Interviewer: The target is the KEOPS complex Pcc1-like subunit from Haloferacaceae: MYLSHPVRRMRDDPLDDEVAELRVEPADDDARAALETRVESLGGSLERELRFGGVVVSLAESAVTDLCELDGIERIETVDTLGY

The starting nanobody, numbered sequentially like the target, is: QVQLQESGGGLVQAGGSLRLSCATSTHIDDLQLVAWFRQAPGKEREFVAVLILRSGKTDYANSVKNRFTISRDNAKNTVYLQMNSLKPEDTAVYYCAASERGSSFLFLRESANWGQGTQVTVSS

The two are predicted to dock like this:
Amino acid sequence: MYLSHPVRRMRDDPLDDEVAELRVEPADDDARAALETRVESLGGSLERELRFGGVVVSLAESAVTDLCELDGIERIETVDTLGY
Amino acid sequence: QVQLQESGGGLVQAGGSLRLSCATSTHIDDLQLVAWFRQAPGKEREFVAVLILRSGKTDYANSVKNRFTISRDNAKNTVYLQMNSLKPEDTAVYYCAASERGSSFLFLRESANWGQGTQVTVSS
């Protein structure tokens, strides 16, 4: 599983009361289903689908560790806020 | 179109157990997942548990971990939720939901097939 540097920080050292917006790439449809239900169980939101099966999610930074424990996820990274 | 029917709800004292059933109208092997949700009065429907049928993997809301167990019986086309160590805050209508294999579902709550619900009431 690839984790971008900001995601590794959130996993290991989350900030209280902060929300992460993440791009997550499941390997297959079963992993996608597990991702969707895990995000719901963590009190997060499914924001939008990306091309090629990726999903944008939002959840508390304190929940990122639990998200990273999922099997079948290839990539988790922060959404680029620069807009380009 | 899969049809779902929950059963097994009832009144139980705190610390007690119940087993809920979700019977499906299709072969369970045609489903991608079955999940349990619950809705307490005045609250939104919240996730409880999921079974990914191909892998057998399960997941649970933190509030029910180690107390609830999701399982299946393929011969009966039924998924179960075993609820142990019940608390008054577990009081809700429990719904099962299923996603069919090969479906392009973006969001489970919006695209799943839902049952009618079964009432669970836990008294203190």

All structures and binding outcomes here are computed predictions, not laboratory measurements.

The first step gives the binder isoleucine in place of Val50, glycine in place of Asp59 and isoleucine in place of Arg101. Is that predicted to strengthen or weaken binding?

Designer: It is predicted to weaken it greatly. In CDR2, Val50 rests against target Thr37 and Asp59 forms a salt bridge with target Arg38, while Arg101 in CDR3 only grazes target Asp30. Glycine cannot keep that bridge, which may contribute, but the variant has no reliable pose. The starting design remains the template, the best design so far.

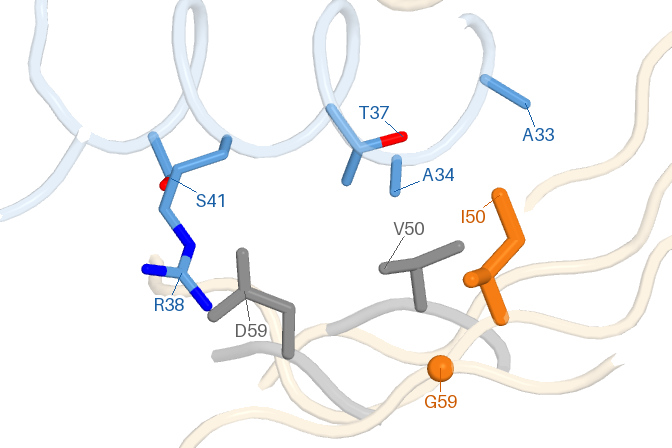
Isoleucine in place of Val50 and glycine in place of Asp59 near target Thr37 and Arg38, with old side chains gray, new ones orange and target residues blue. Here and below, any dashes link polar atoms that lie close in one sampled model; only those that persist from model to model count as bonds in the text.

Interviewer: Does the binder gain or lose affinity with asparagine in place of Gln32, serine in place of Leu33 and glycine in place of Leu106?

Designer: It loses much of its predicted affinity. In CDR1, Gln32 hydrogen-bonds to the backbone of target Asp29 and Leu33 brushes target Ala33. Leu106 in CDR3 lies against target Glu49. No dependable complex emerges, perhaps because all three replacements have less reach.

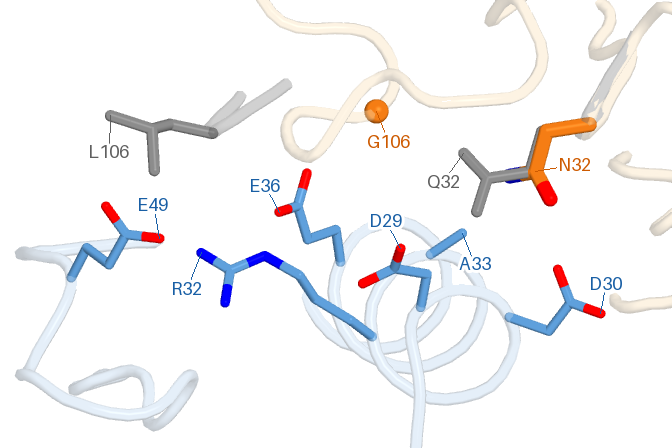
Glycine in place of Leu106 and asparagine in place of Gln32, with target Asp29 and Glu49.

Interviewer: Are arginine in place of Gln32, tryptophan in place of Ile52 and glycine in place of Leu108 expected to increase affinity?

Designer: No, a large decrease is expected, with no clear pose. Ile52 in CDR2 fits against target Asp30 and Ala33, where tryptophan may be too bulky. Arginine may disturb the Gln32 hydrogen bond, and flexible glycine could loosen the backbone bond from Leu108 to target Glu36.

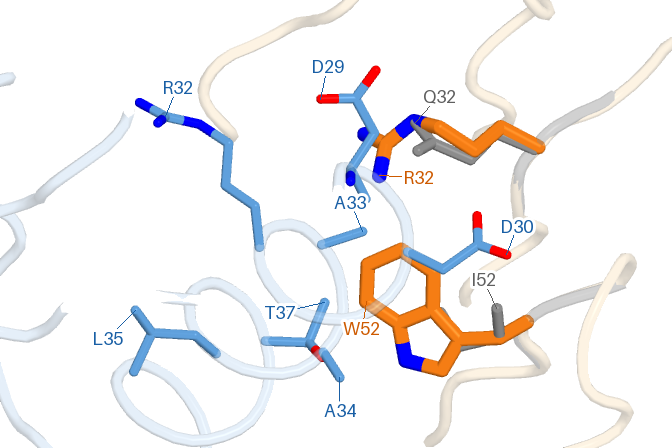
Tryptophan in place of Ile52 and arginine in place of Gln32, near target Asp29, Asp30 and Ala33.

Interviewer: My colleague thinks lysine in place of Leu33, glycine in place of Leu106 and tryptophan in place of Phe107 make a poorer binder. Do you agree?

Designer: Yes, predicted binding is far poorer. Phe107 only skims target Glu36, Leu46 and Glu47. Removing two leucines sacrifices nonpolar surface, including the packing against target Glu49, but without a trustworthy pose I cannot single out a cause.

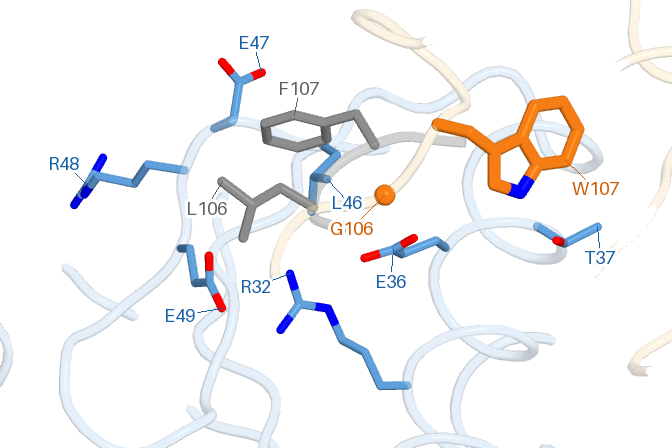
Glycine in place of Leu106 and tryptophan in place of Phe107, near target Glu36, Leu46 and Glu49.

Interviewer: Is binding diminished with tyrosine in place of Phe105 and valine in place of Arg109?

Designer: Yes, sharply in the prediction. Within CDR3, Phe105 lightly touches target Arg32 and Glu36, whereas Arg109 both packs and forms a salt bridge with target Glu40. Short, neutral valine cannot pair with that charge, a possible reason the variant finds no settled position.

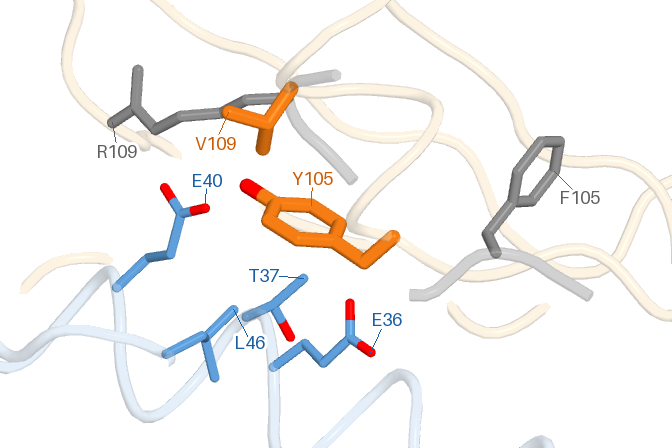
Tyrosine in place of Phe105 and valine in place of Arg109, with target Glu36 and Glu40.

Interviewer: Should glycine in place of Gln32 and phenylalanine in place of Ile52 strengthen or weaken binding?

Designer: They are predicted to weaken it severely, leaving the pose uncertain. Glycine removes the side chain reaching toward target Asp29, and an aromatic ring may crowd the target helix at Asp30 and Ala33.

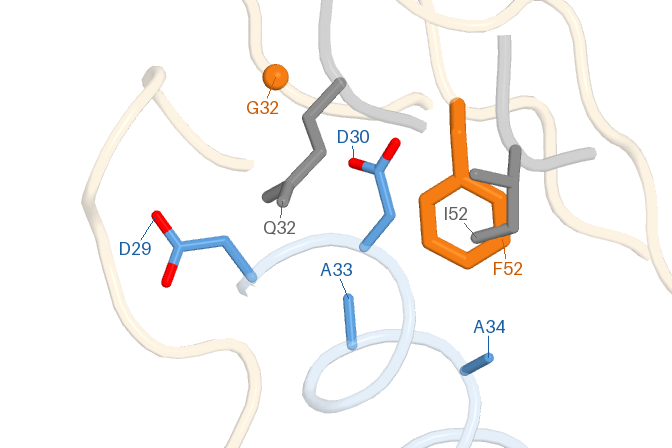
Phenylalanine in place of Ile52 and glycine in place of Gln32, beside target Asp29, Asp30 and Ala33.

Interviewer: Do you expect higher affinity from isoleucine in place of Gln32, lysine in place of Ser99 and tryptophan in place of Phe105?

Designer: Yes, an increase is expected. Trp105 packs against target Phe52 and Gly53 and makes a backbone hydrogen bond with target Arg32, so its larger ring may reach surface that phenylalanine misses. Ile32 trades the hydrogen bond to target Asp29 for packing, and Lys99, like serine, has no steady partner. Binder Arg101 also gains a salt bridge with target Asp30. All three substitutions enter the template.

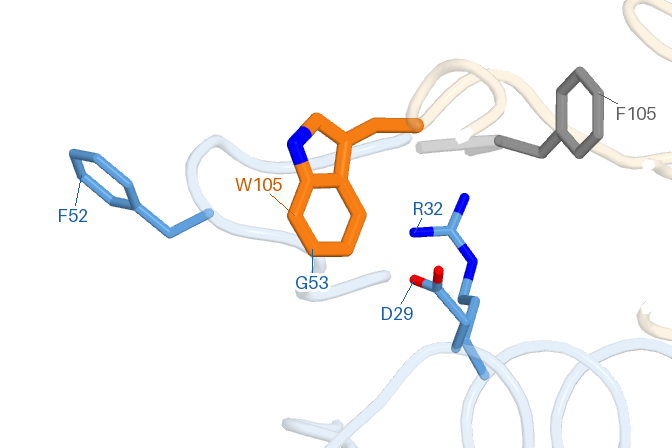
Tryptophan in place of Phe105, with target Arg32, Phe52 and Gly53.

Interviewer: My colleague expects poorer binding with tryptophan in place of Ile52, phenylalanine in place of Trp105 and glycine in place of Leu108. What is your opinion?

Designer: The prediction agrees, by a wide margin. No convincing pose remains. The smaller ring may surrender the packing on target Phe52 and Gly53, while the other substitutions again risk crowding near target Ala33 and loosening the bond to target Glu36.

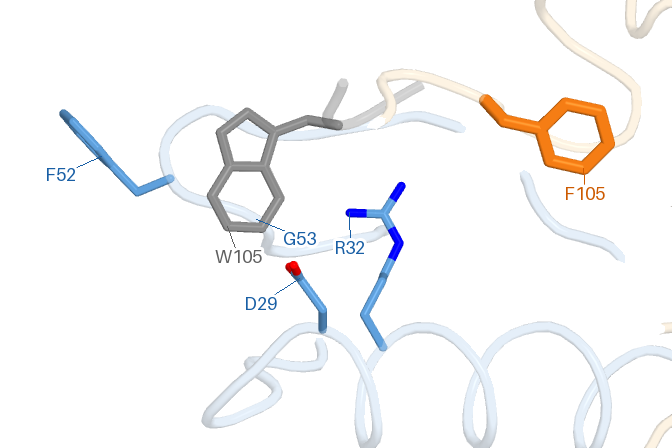
Phenylalanine in place of Trp105, near target Arg32, Phe52 and Gly53.

Interviewer: Is binding diminished by leucine in place of Ile32, tyrosine in place of Ile52 and phenylalanine in place of Trp105?

Designer: Yes, modelled binding falls steeply and the placement is unreliable. Leucine reshapes the side chain lying against target Asp29. The previous step also combines an aromatic at binder position 52 with loss of Trp105, making those changes plausible suspects.

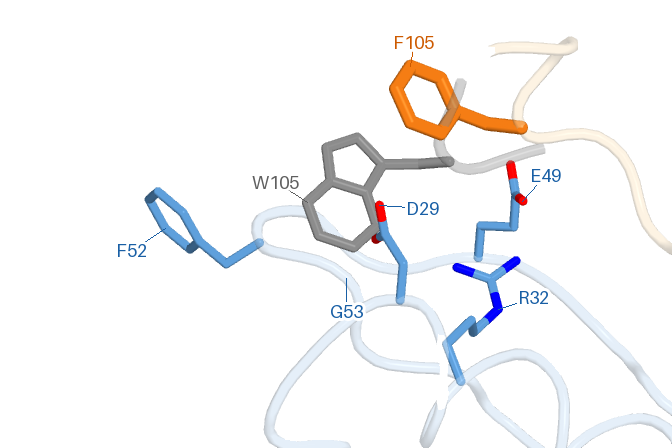
Phenylalanine in place of Trp105, with target Glu49, Phe52 and Gly53.

Interviewer: Take aspartate in place of Val50, isoleucine in place of Trp105 and phenylalanine in place of Leu106. Stronger or weaker?

Designer: Predicted binding is stronger, and the pose shifts. Asp50 hydrogen-bonds to target Thr37, a polar partner that valine merely packs against. Where Leu106 has only glancing contacts in the template, the broad Phe106 ring covers target Glu36, Leu46, Arg48, Glu49 and Val55. These gains may outweigh losing the tryptophan's contacts, as Ile105 has no steady partner. The template takes all three substitutions.

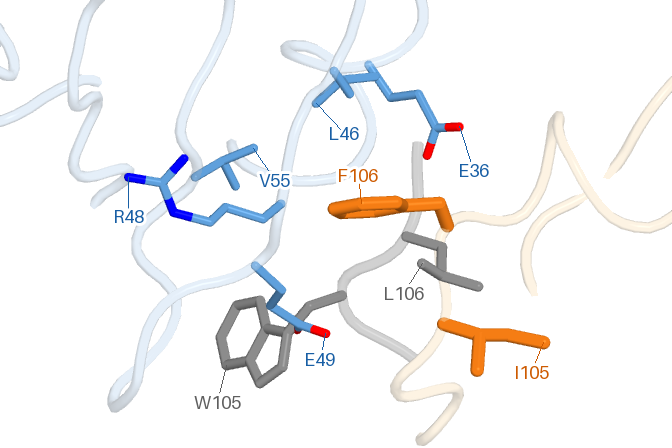
Phenylalanine in place of Leu106 and isoleucine in place of Trp105, with target Glu36, Leu46, Arg48, Glu49 and Val55.

Interviewer: Is affinity gained or lost with glutamate in place of Ile32, serine in place of Ala35 and asparagine in place of Phe107?

Designer: A great deal of predicted affinity is lost, along with any clear pose. Ile32 lies against target Asp29 and Asp30, which could repel glutamate. Asparagine may not replace the packing of Phe107 on target Glu36 and Thr37. Ala35 hardly reaches the target, so its contacts explain little.

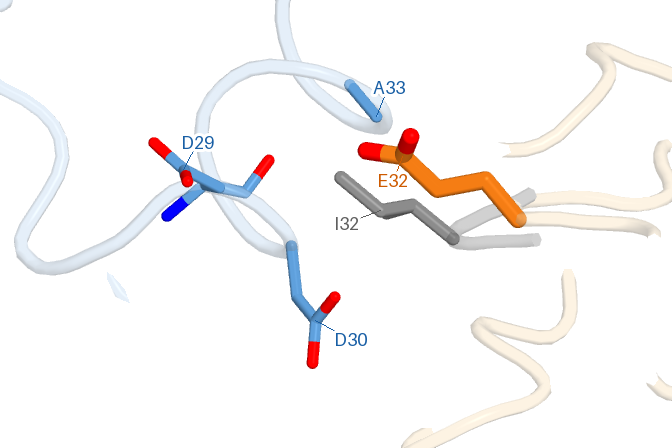
Glutamate in place of Ile32, beside target Asp29, Asp30 and Ala33.

Interviewer: Should affinity rise with isoleucine in place of Arg101, methionine in place of Ser104 and leucine in place of Phe107?

Designer: No, a large drop is expected. Arg101 and Ser104 only brush target Asp30 and Glu49, respectively. Phe107 is more engaged, with its packing and a backbone hydrogen bond to target Glu36. Leucine may fill that space poorly, though no dependable pose confirms it.

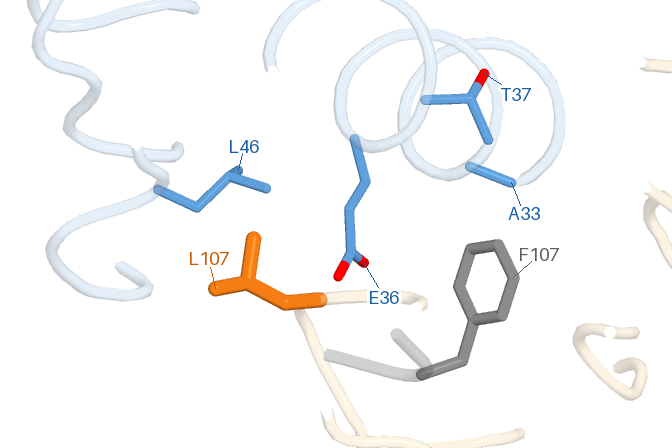
Leucine in place of Phe107, near target Glu36 and Thr37.

Interviewer: My colleague suspects that glycine in place of Ser103, tryptophan in place of Leu108 and histidine in place of Arg109 weaken binding. Is that so?

Designer: No, predicted binding is comparable. Position 103 stays peripheral. Trp108, like leucine, hydrogen-bonds to target Glu36 and packs along target Glu36, Thr37 and Glu40. His109 exchanges arginine's hydrogen bond to the target Leu46 backbone for one to Glu40. It looks like an even trade, and the template is unchanged.

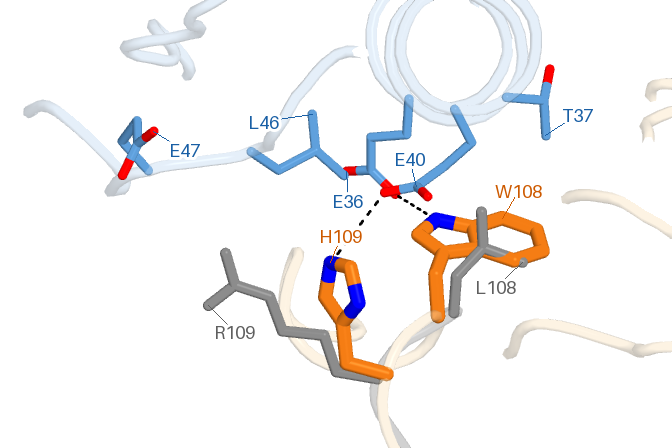
Tryptophan in place of Leu108 and histidine in place of Arg109, with target Glu36, Glu40 and Leu46.

Interviewer: Do alanine in place of Ile52, glutamine in place of Arg54 and glutamate in place of Arg101 diminish binding?

Designer: Yes, computed binding is much weaker, with no reliable pose. All three meet target Asp30: Ile52 by packing, Arg54 by a salt bridge and Arg101 marginally. Trimming the packing, removing two positive charges and adding a negative one probably suits that acidic spot badly.

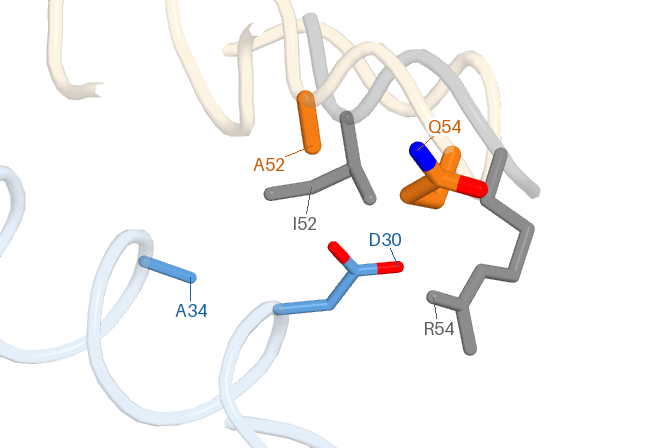
Alanine in place of Ile52 and glutamine in place of Arg54, near target Asp30 and Ala34.

Interviewer: Would serine in place of Ala35, isoleucine in place of Leu108 and tyrosine in place of Arg109 strengthen or weaken binding?

Designer: They are predicted to weaken it greatly, and the pose is unresolved. Tyrosine may lose arginine's bond to target Leu46, and serine adds polarity near target Thr37. Since binder position 108 accommodates tryptophan, any difficulty with isoleucine more likely reflects branching near the backbone than size.

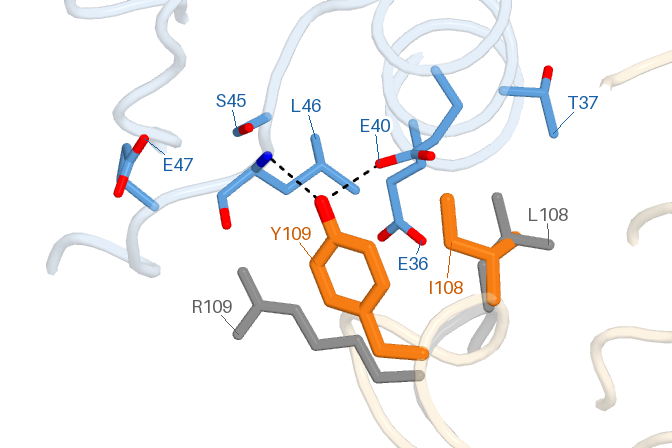
Tyrosine in place of Arg109 and isoleucine in place of Leu108, with target Glu36, Glu40 and Leu46.

Interviewer: Does the binder gain or lose affinity with aspartate in place of Ser104 and tryptophan in place of Phe107?

Designer: It gains predicted affinity. Trp107 keeps aromatic packing on target Thr37 and hydrogen-bonds to target Glu36, its ring offering a donor that phenylalanine lacks. Asp104, like serine, only grazes target Glu49. Nearby, binder Ile105 gains packing on target Glu36, Arg48 and Glu49, although binder Ile32 and Phe106 give up contacts. Both substitutions join the template, and their effects cannot be separated.

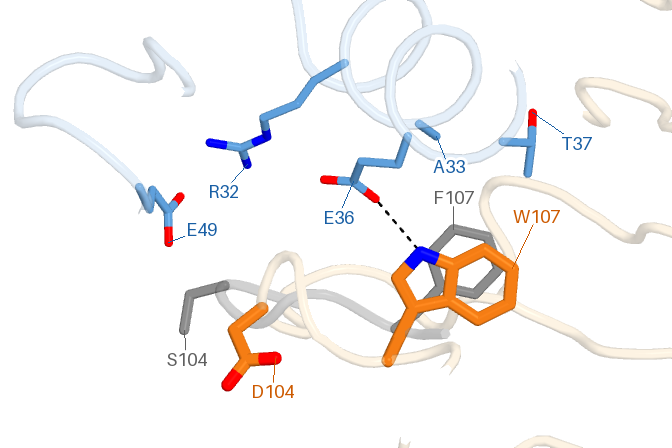
Tryptophan in place of Phe107 and aspartate in place of Ser104, with target Glu36, Thr37 and Glu49.

Interviewer: Are phenylalanine in place of Asp50 and glutamate in place of Ile105 expected to increase affinity?

Designer: No, a large decrease is expected. Phe50 packs against target Ala34 and Thr37 but forfeits the hydrogen bond. Ile105 nestles among target Glu36, Leu46, Arg48, Glu49 and Val55, whereas Glu105 just skims Glu36. A negative charge probably sits poorly on nonpolar surface flanked by two glutamates. The template stays.

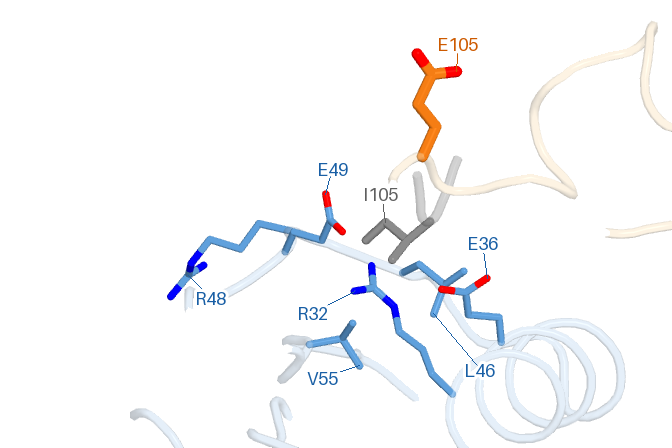
Glutamate in place of Ile105, with target Glu36, Leu46, Glu49 and Val55.

Interviewer: Which design is best overall?

Designer: The template from step sixteen, predicted to bind far better than the start. It carries Ile32, Asp50, Lys99, Asp104, Ile105, Phe106 and Trp107: QVQLQESGGGLVQAGGSLRLSCATSTHIDDLILVAWFRQAPGKEREFVADLILRSGKTDYANSVKNRFTISRDNAKNTVYLQMNSLKPEDTAVYYCAAKERGSDIFWLRESANWGQGTQVTVSS

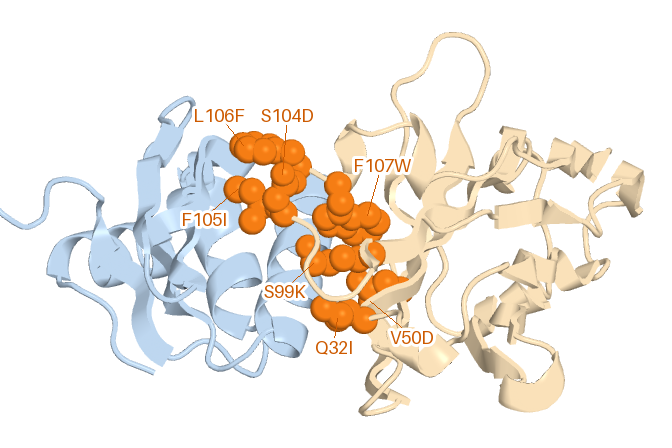
The whole final complex, with the target pale blue, the binder pale orange and side chains that differ from the start as orange spheres.

Interviewer: What does this target want from a binder?

Designer: The predictions favor a hydrophobic CDR3 stretch spanning the target's helix and neighboring strands. That means aliphatic Ile105 over target Leu46 and Val55, aromatic Phe106 against target Glu47, Trp107 packing on target Thr37 and bonding to Glu36, and Leu108 against target Glu40. Binder Leu33, Ile52 and framework Phe37 and Phe47 add packing along the helix.

They also favor matched polar partners. Binder Asp50 hydrogen-bonds to target Thr37, and binder Arg109 to the target Leu46 backbone. Binder Arg45, Lys57, Asp59 and Lys99 form salt bridges with target Glu40, Asp71, Arg38 and Glu36, respectively.

Because the substitutions come in groups, the warnings are inferences. In the binder, the predictions disfavor aromatics or alanine at 52, glycine at 106 or 108, nonaromatic residues at 107, and glutamate at 32, 101 or 105, where it would face the target's own acidic side chains.